# Mutations at the interface of a minibinder and a DUF447 family protein

Target, a DUF447 family protein from Halobacteria: MSDADWPVELRGVTESVVTTLGPNGLWNAAALGLHAGASAPVTARTWGNTRTRRNFHRQGGGVVQFTRDPVDFAEAALSIREDEEPVLDSADAWVEVEAEQIGAGETDGTRWEEWELTPVESRVRERRVPLTDRGFAAVVEATVAASRLGVDGFDDADLRSRLDYFEEVARTCGGERERAAFDRIREFVEW

Starting binder, 64 residues: SEEELENLRKQFQQFLAQLRAKGIKKPSDFHIDAFAQWWAEENGSDWSEDELEDLLDEFIAEEQ

The two are predicted to dock like this:
């Protein structure tokens, strides 16, 4: 029985990258929103029959991690990214978790499953003074919009407008890595 | 079956081509899942839903 704790303060929904071992023996990287509340276990939802959802069922867990690099986040969110190692070089902290399904449902035609995430072991590589990082946040928001382009039930014109807005925020408020992240996103989608 | 797998691959490639025509060069998980659900409804597959999704992921990996 593990009594490990989350190595970072979690409130509301915190974006992370999760790696999960696939049937090909490689670790799939994907974005994962962590839901936290007072006295509640940390949970996450998998939206649709994603590789993360399938690997949670197969393996019972994965490695939740908090990357400092917006390019790594964008690749996890928008591409099939698989690695031989579970932990990103850019991870400031990571948590090996057990994942237990505690619910399922459907919202706006998209099936989801809800997972309780229990820390088994955690590591901290680097602690940073928290900042309001609008550049990194803009990359995160852009990945949400980009992933939905061309999907039934979403307004493409609205999504493209959001992408334009967040690209400007990243270029104004972010640094070289945030700009590189948008260059990477533009390799995946034209808007 | 080999015939069913070949048909799945061809239809998925057509789907990817349609996405590229719209500017979507890499499919998201939403696109893949939407195709998988559509295909299963149309064809009554020998594959479980999870096996189908794994096959589609493999097709994408082969293209990279």
């Amino acid at each position: 029985m593990s009594d490990a704790d989350w190595p970072v303060e979690l409130r509301g929904v915190t974006e992370s990258v999760v790696t999960t071992l696939g049937p090909n023996g490689l670790w799939n990287a994907a974005a994962l929103g962590l839901h936290a509340g007072a006295s509640a276990p940390v949970t996450a939802r998998t939206w649709g029959n994603t590789r993360t959802r399938r690997n949670f069922h197969r393996q019972g867990g994965g490695v939740v991690q908090f990357t400092r690099d917006p390019v790594d986040f964008a690749e996890a969110a928008l591409s099939i990214r698989e690695d031989e190692e579970p932990v990103l070089d850019s991870a400031d902290a990571w948590v090996e978790v057990e994942a237990e399904q505690i619910g399922a449902g459907e919202t706006d035609g998209t099936r989801w499953e809800e997972w309780e995430l229990t820390p088994v072991e955690s590591r901290v590589r680097e602690r940073r003074v928290p900042l309001t990082d609008r550049g990194f946040a803009a990359v995160v928001e852009a990945t949400v919009a980009a992933s939905r382009l061309g999907v039934d039930g979403f307004d493409d014109a609205d999504l493209r407008s959001r992408l334009d807005y967040f690209e400007e925020v990243a270029r104004t408020c972010g640094g070289e890595r945030e700009r590189a992240a948008f260059d990477r996103i533009r390799e995946f989608v034209e808007w | 079956s080999e015939e069913e797998l070949e048909n799945l691959r061809k239809q998925f490639q057509q789907f990817l081509a349609q996405l590229r025509a719209k500017g979507i060069k890499k499919p998201s998980d939403f696109h893949i899942d939407a195709f998988a659900q559509w295909w299963a409804e149309e064809n009554g597959s020998d594959w479980s839903e999870d096996e189908l999704e794994d096959l589609l992921d493999e097709f994408i990996a082969e293209e990279q």

The site combined a nonpolar stretch around target L149, V151 and F188 with a polar patch around N49, R51, R53, R54, R58 and R111. The binder met the first with the loop after helix 1 and the start of helix 2, and the second mainly with helix 3, which also reached target I80.

All structures and all gains, losses and ties reported here were computed, not measured. Each mutant was compared with the reference, the best design up to that point, beginning with the starting binder.

## The loop, helix 2 and the C-terminus

The first mutant changed K to M at position 26, in the loop, and of the two designs the reference was by far the better predicted binder. K26 had rested against target F188 and shared a backbone hydrogen bond with it. The mutant could not be placed reliably on the target, so its contacts offered no explanation.

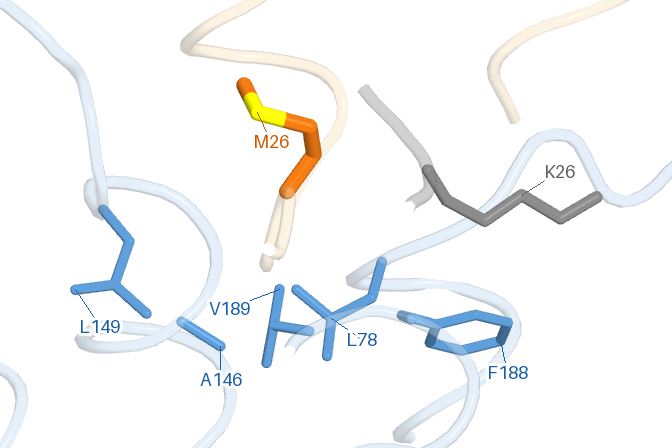
K to M at position 26, overlaid on the reference pose near target L78, L149 and F188, with the old side chain in gray, the new one in orange and target residues in blue. These views use one predicted model apiece and draw its polar contacts as dashes; the discussion ignores those that don't recur across predictions.

With F to G at position 30, in helix 2, the binder was predicted to hold the target less tightly than the reference. The ring had lain against target S147, R148 and V151, whereas glycine made no lasting contact. A new salt bridge from binder D33 to target R111 apparently did not make up for the lost packing.

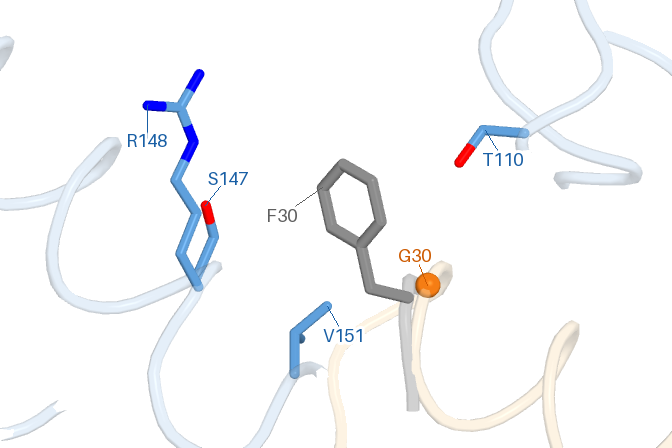
F to G at position 30, with target T110, S147, R148 and V151.

Next to the reference, the mutant with H to N at position 31, also in helix 2, bound much worse in the prediction. H31 had hydrogen-bonded to the backbone of target L149 and leaned on V151. A small polar amide may cover this nonpolar spot poorly, but the mutant's placement was too uncertain to confirm that.

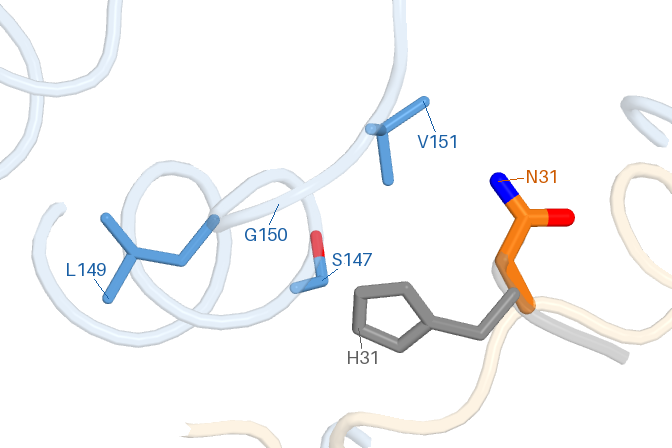
H to N at position 31, overlaid on the reference pose beside target L149, G150 and V151.

Predicted binding after Q to L at position 64, the C-terminus, was worse than that of the reference. Both side chains only grazed target I80, so the local contacts did not explain the decline. Elsewhere, binder K26 came close to target R184, a potentially repulsive pairing of positive charges.

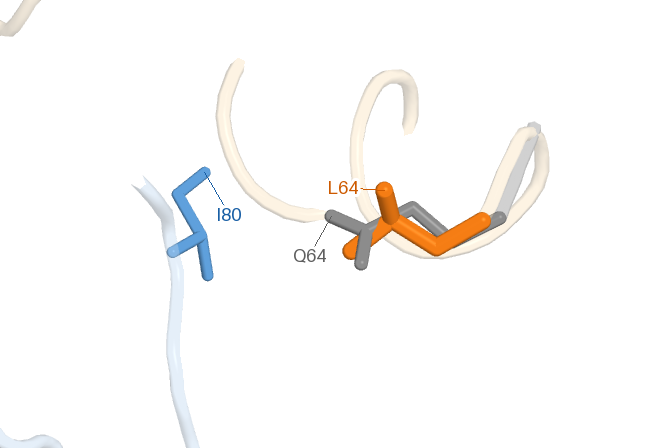
Q to L at position 64, with target I80.

## Helices 2 and 3 at the polar patch

Changing E to N at position 53, in helix 3, was expected to make the binder attach more strongly. Glutamate had simply lain against target N49 and R54. Asparagine kept that packing and added a hydrogen bond to N49, suggesting that the shorter amide was well placed to pair with it. Binder K25 also gained a salt bridge to target E190. This mutant became the reference.

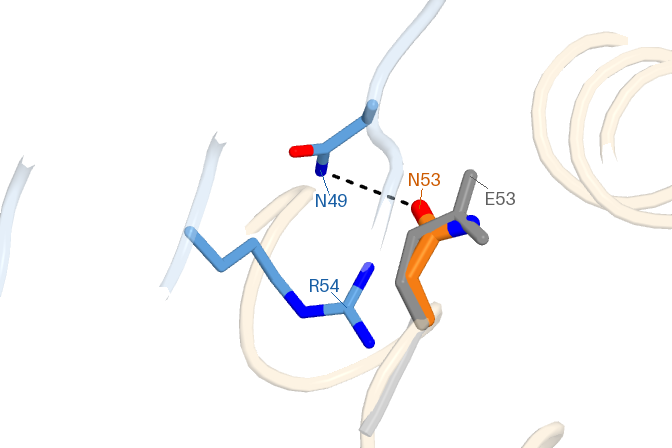
E to N at position 53, with target N49 and R54.

Given D to P at position 33, in helix 2, the binder was predicted to engage the target less readily. D33 had touched target G48 and hydrogen-bonded to the backbone of N49, while proline only rested against N49. The bond from binder N53 to target N49 also disappeared. Proline lacks a polar side chain and can distort a helix, and either property may have mattered.

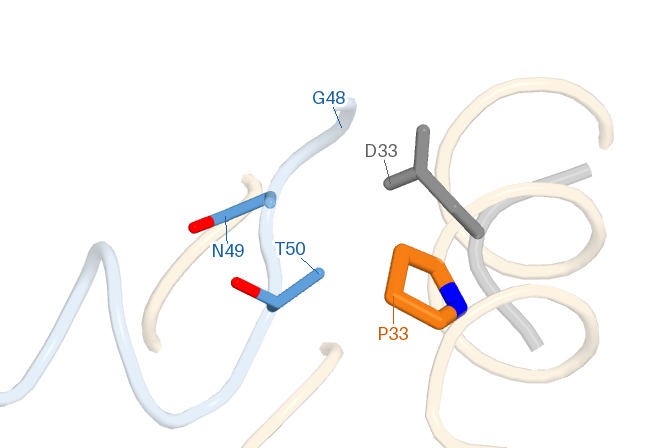
D to P at position 33, with target G48, N49 and T50.

Between the reference and the mutant with E to M at position 49, in helix 3, the better predicted binder was the reference. Binder E49 had formed a salt bridge with target R111. Uncharged methionine could not replace it and merely brushed target N49, which probably accounted for the decline.

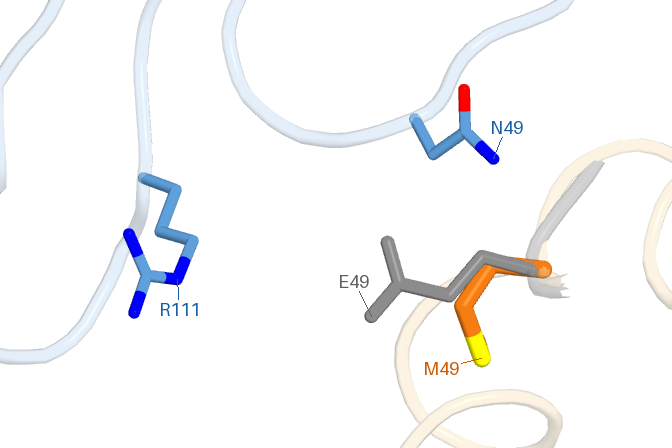
E to M at binder position 49, with target N49 and R111.

A mutant combining P to L at position 27, N to Q at position 53 and D to Q at position 54 was predicted to bind less tightly than the reference. In the loop, L27 made only glancing contact around target L78, much as proline had. In helix 3, Q53 hydrogen-bonded to target R54 instead of N49, and Q54 lost the aspartate's salt bridges to target R54 and R58. The missing charge was a plausible cause, but the three effects could not be separated.

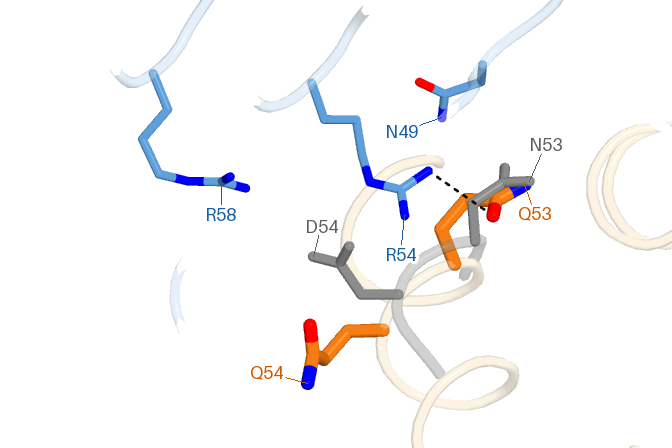
N to Q at position 53 and D to Q at position 54, with target N49, R54 and R58.

## The loop and the middle of helix 3

Compared with the reference, the mutant with I to Q at position 24, in the loop, bound about equally well in the model. Glutamine kept isoleucine's packing against target L149 and added hydrogen bonds to the backbone of A146 and L149. Those gains may have been offset elsewhere, since binder K25 lost its salt bridge to target E190 and binder S28 parted from target S147. The reference was retained.

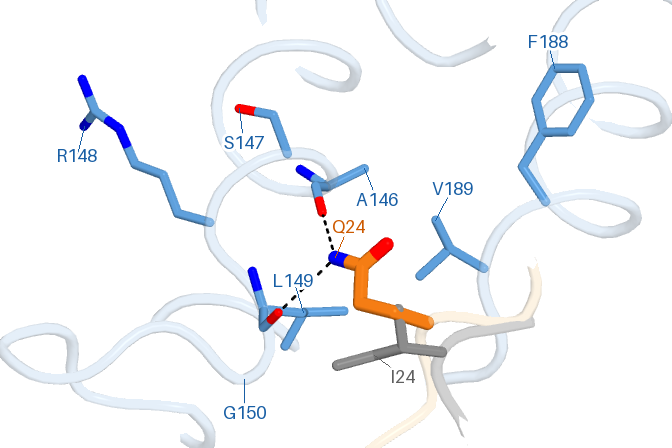
I to Q at position 24, with target A146, L149 and F188.

Computed binding after E to L at position 49 was far worse than that of the reference. Like methionine, leucine gave up the salt bridge to target R111 and scarcely reached target N49. Binder N53 also stopped packing against N49. Both replacements pointed to a need for negative charge here, although the contacts did not clearly show why leucine cost more.

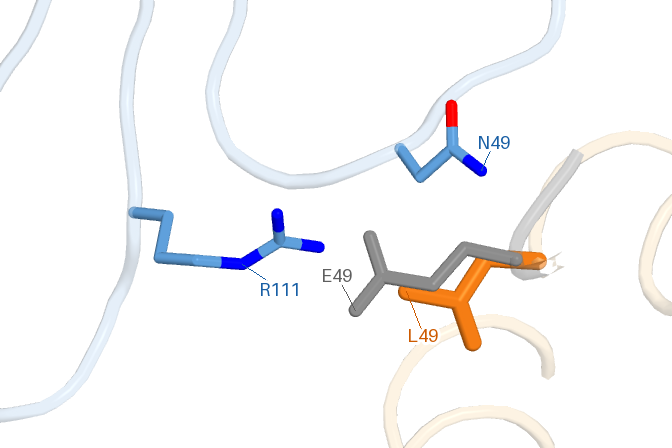
E to L at binder position 49, with target N49 and R111.

Changing K to S at position 26 was expected to leave binding about as strong as before. Serine preserved the packing and backbone hydrogen bond with target F188 and added a bond to the backbone of L78. The lysine's charge therefore seemed dispensable, but the mutation was not carried forward.

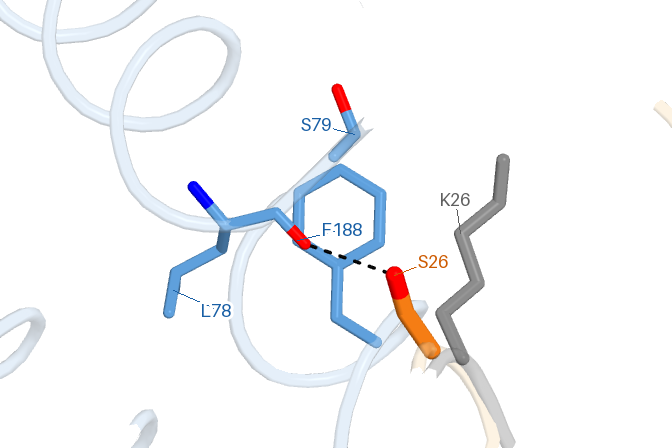
K to S at position 26, with target L78, S79 and F188.

With N to Y at position 53, the binder took to the target less readily in the prediction. Tyrosine still lay against target N49 and R54 but lacked the hydrogen bond to N49, as the original glutamate had. This supported the inference that the bond, more than side-chain bulk, was what made asparagine useful.

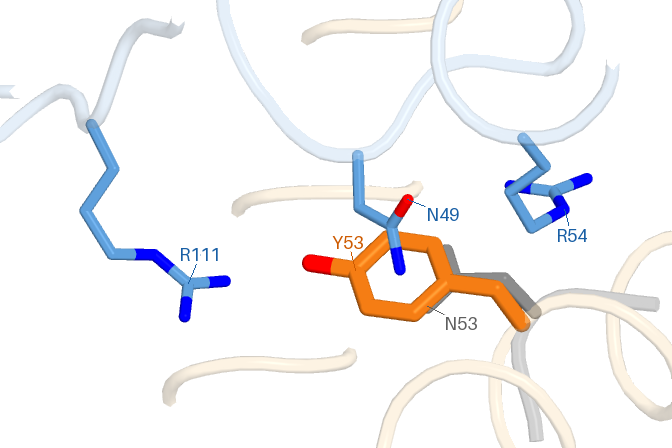
N to Y at position 53, with target N49, R54 and R111.

## Helix 2 and the flanking contacts

The next mutant carried Q to E at position 18, H to N at position 31 and D to N at position 33, and of the two designs the reference was the better predicted binder. Position 18, in helix 1, stayed clear of the target. Binder N33 kept the hydrogen bond to the backbone of target N49 and extended its packing to T50. N31, however, lost the histidine's contacts with target L149 and V151. That made it the likeliest cause, in line with its earlier result alone, though this mutant did not isolate it.

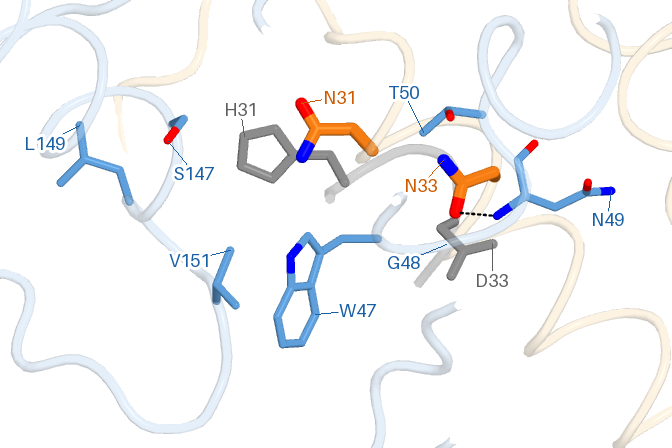
H to N at position 31 and D to N at position 33, with target N49, T50, L149 and V151.

Combining D to P at position 29, F to G at position 30 and F to I at position 59 gave far looser predicted binding than the reference. P29 weakened the contact with target T50, and G30 again gave up the packing against S147, R148 and V151. Position 59, in helix 3, had no stable target contact in either form. Adjacent proline and glycine may also have unsettled the start of helix 2, but the loss could not be assigned to one mutation.

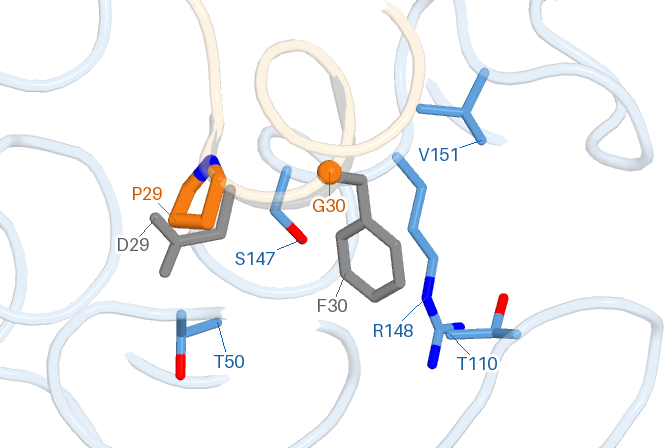
D to P at position 29 and F to G at position 30, with target T50, S147, R148 and V151.

Next to the reference, the mutant with D to I at position 54 was computed to bind much worse. The aspartate had formed salt bridges with target R54 and R58, while isoleucine made no persistent contact. A branched nonpolar side chain offers these arginines no countercharge, and the result strengthened the suspicion raised by glutamine at this position.

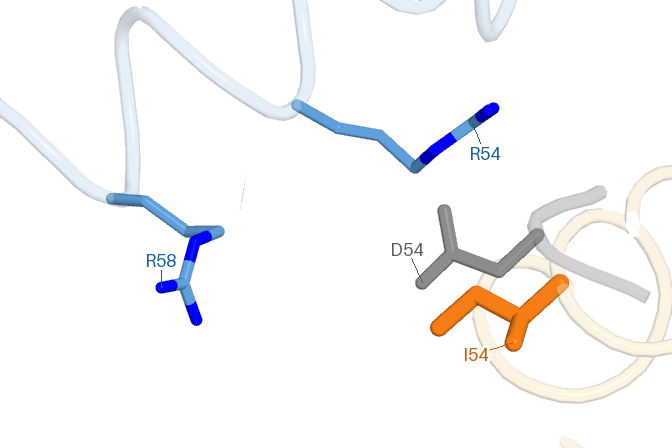
D to I at binder position 54, with target R54 and R58.

Predicted binding after H to L at position 31 was better than that of the reference. Leucine gave up the hydrogen bond to the backbone of target L149 but packed against both G150 and V151. Neighboring binder F30 gained contact with target W47 and T110. Taken with the asparagine results, this suggested that covering the nonpolar surface mattered more than offering a polar group. The mutant became the reference.

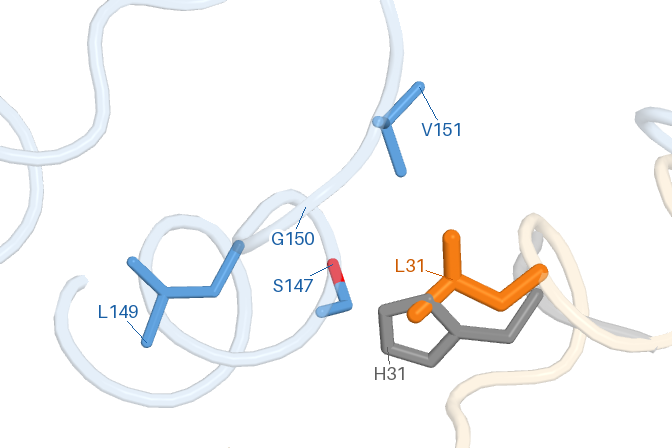
H to L at position 31, with target L149, G150 and V151.

Changing D to Q at position 29, in helix 2, was expected to make the binder attach less strongly. In this reference, D29 sat against target T50 and formed a salt bridge with R51. Glutamine only skimmed T50, R51 and I80, so a short acidic side chain appeared to suit the spot better.

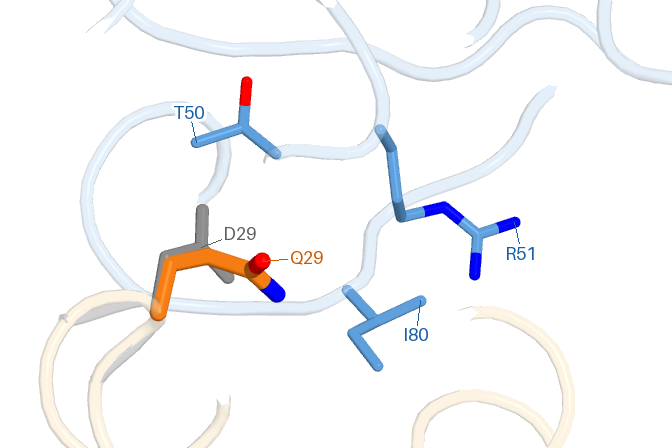
D to Q at position 29, with target T50, R51 and I80.

With K to M at position 26, I to V at position 60 and A to K at position 61, the binder was predicted to engage the target more readily. M26 kept the contacts with target F188, reached S79 and I80, and removed a positive charge from beside R184. In helix 3, V60 touched target I80 as isoleucine had. K61, where alanine had made no lasting contact, lay against target I80 and E82 and formed a salt bridge with E82.

No single mutation could be credited. Methionine at position 26 had fared very poorly alone in the starting binder, so its effect may have depended on the surrounding sequence. All three mutations were kept.

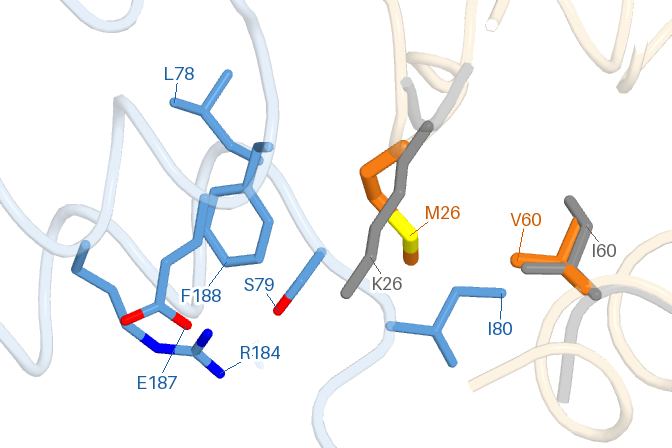
K to M at position 26 and I to V at position 60, with target S79, I80, R184 and F188.

## The interface as a whole

That last mutant was the best design overall. It carried M26, L31, N53, V60 and K61, had a confidently modelled interface, and was predicted to bind far better than the starting binder.

Final binder: SEEELENLRKQFQQFLAQLRAKGIKMPSDFLIDAFAQWWAEENGSDWSEDELNDLLDEFVKEEQ

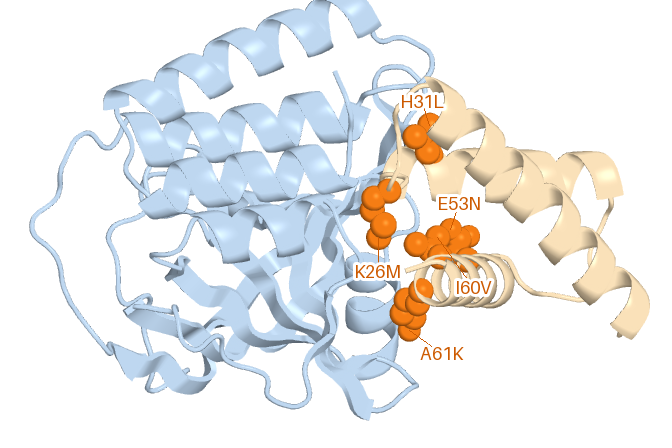
The final complex, with the target in pale blue, the binder in pale orange and the side chains that differ from the start as orange spheres.

Against the nonpolar stretch, the predictions favored hydrophobic side chains in helix 2: phenylalanine at position 30, contacting target W47, T110, S147 and V151, and leucine at position 31, over G150 and V151. The loop held target F188 and E190 partly through its backbone, which may explain why it tolerated glutamine at position 24 and serine at position 26.

Against the polar patch, they favored acids at binder positions 29, 49 and 54, facing target R51, R111 and the R54/R58 pair respectively, with asparagine at position 53 bonding to target N49. Binder D33, D50 and D57 also engaged this patch, although the last two were never varied. M26, V60 and K61 gathered around target I80, with K61 pairing with E82, but were favored only as a set.

The predictions argued against neutralizing the acids that faced arginines, and against glycine at position 30, asparagine at 31, proline at 33, tyrosine at 53 and leucine at 64.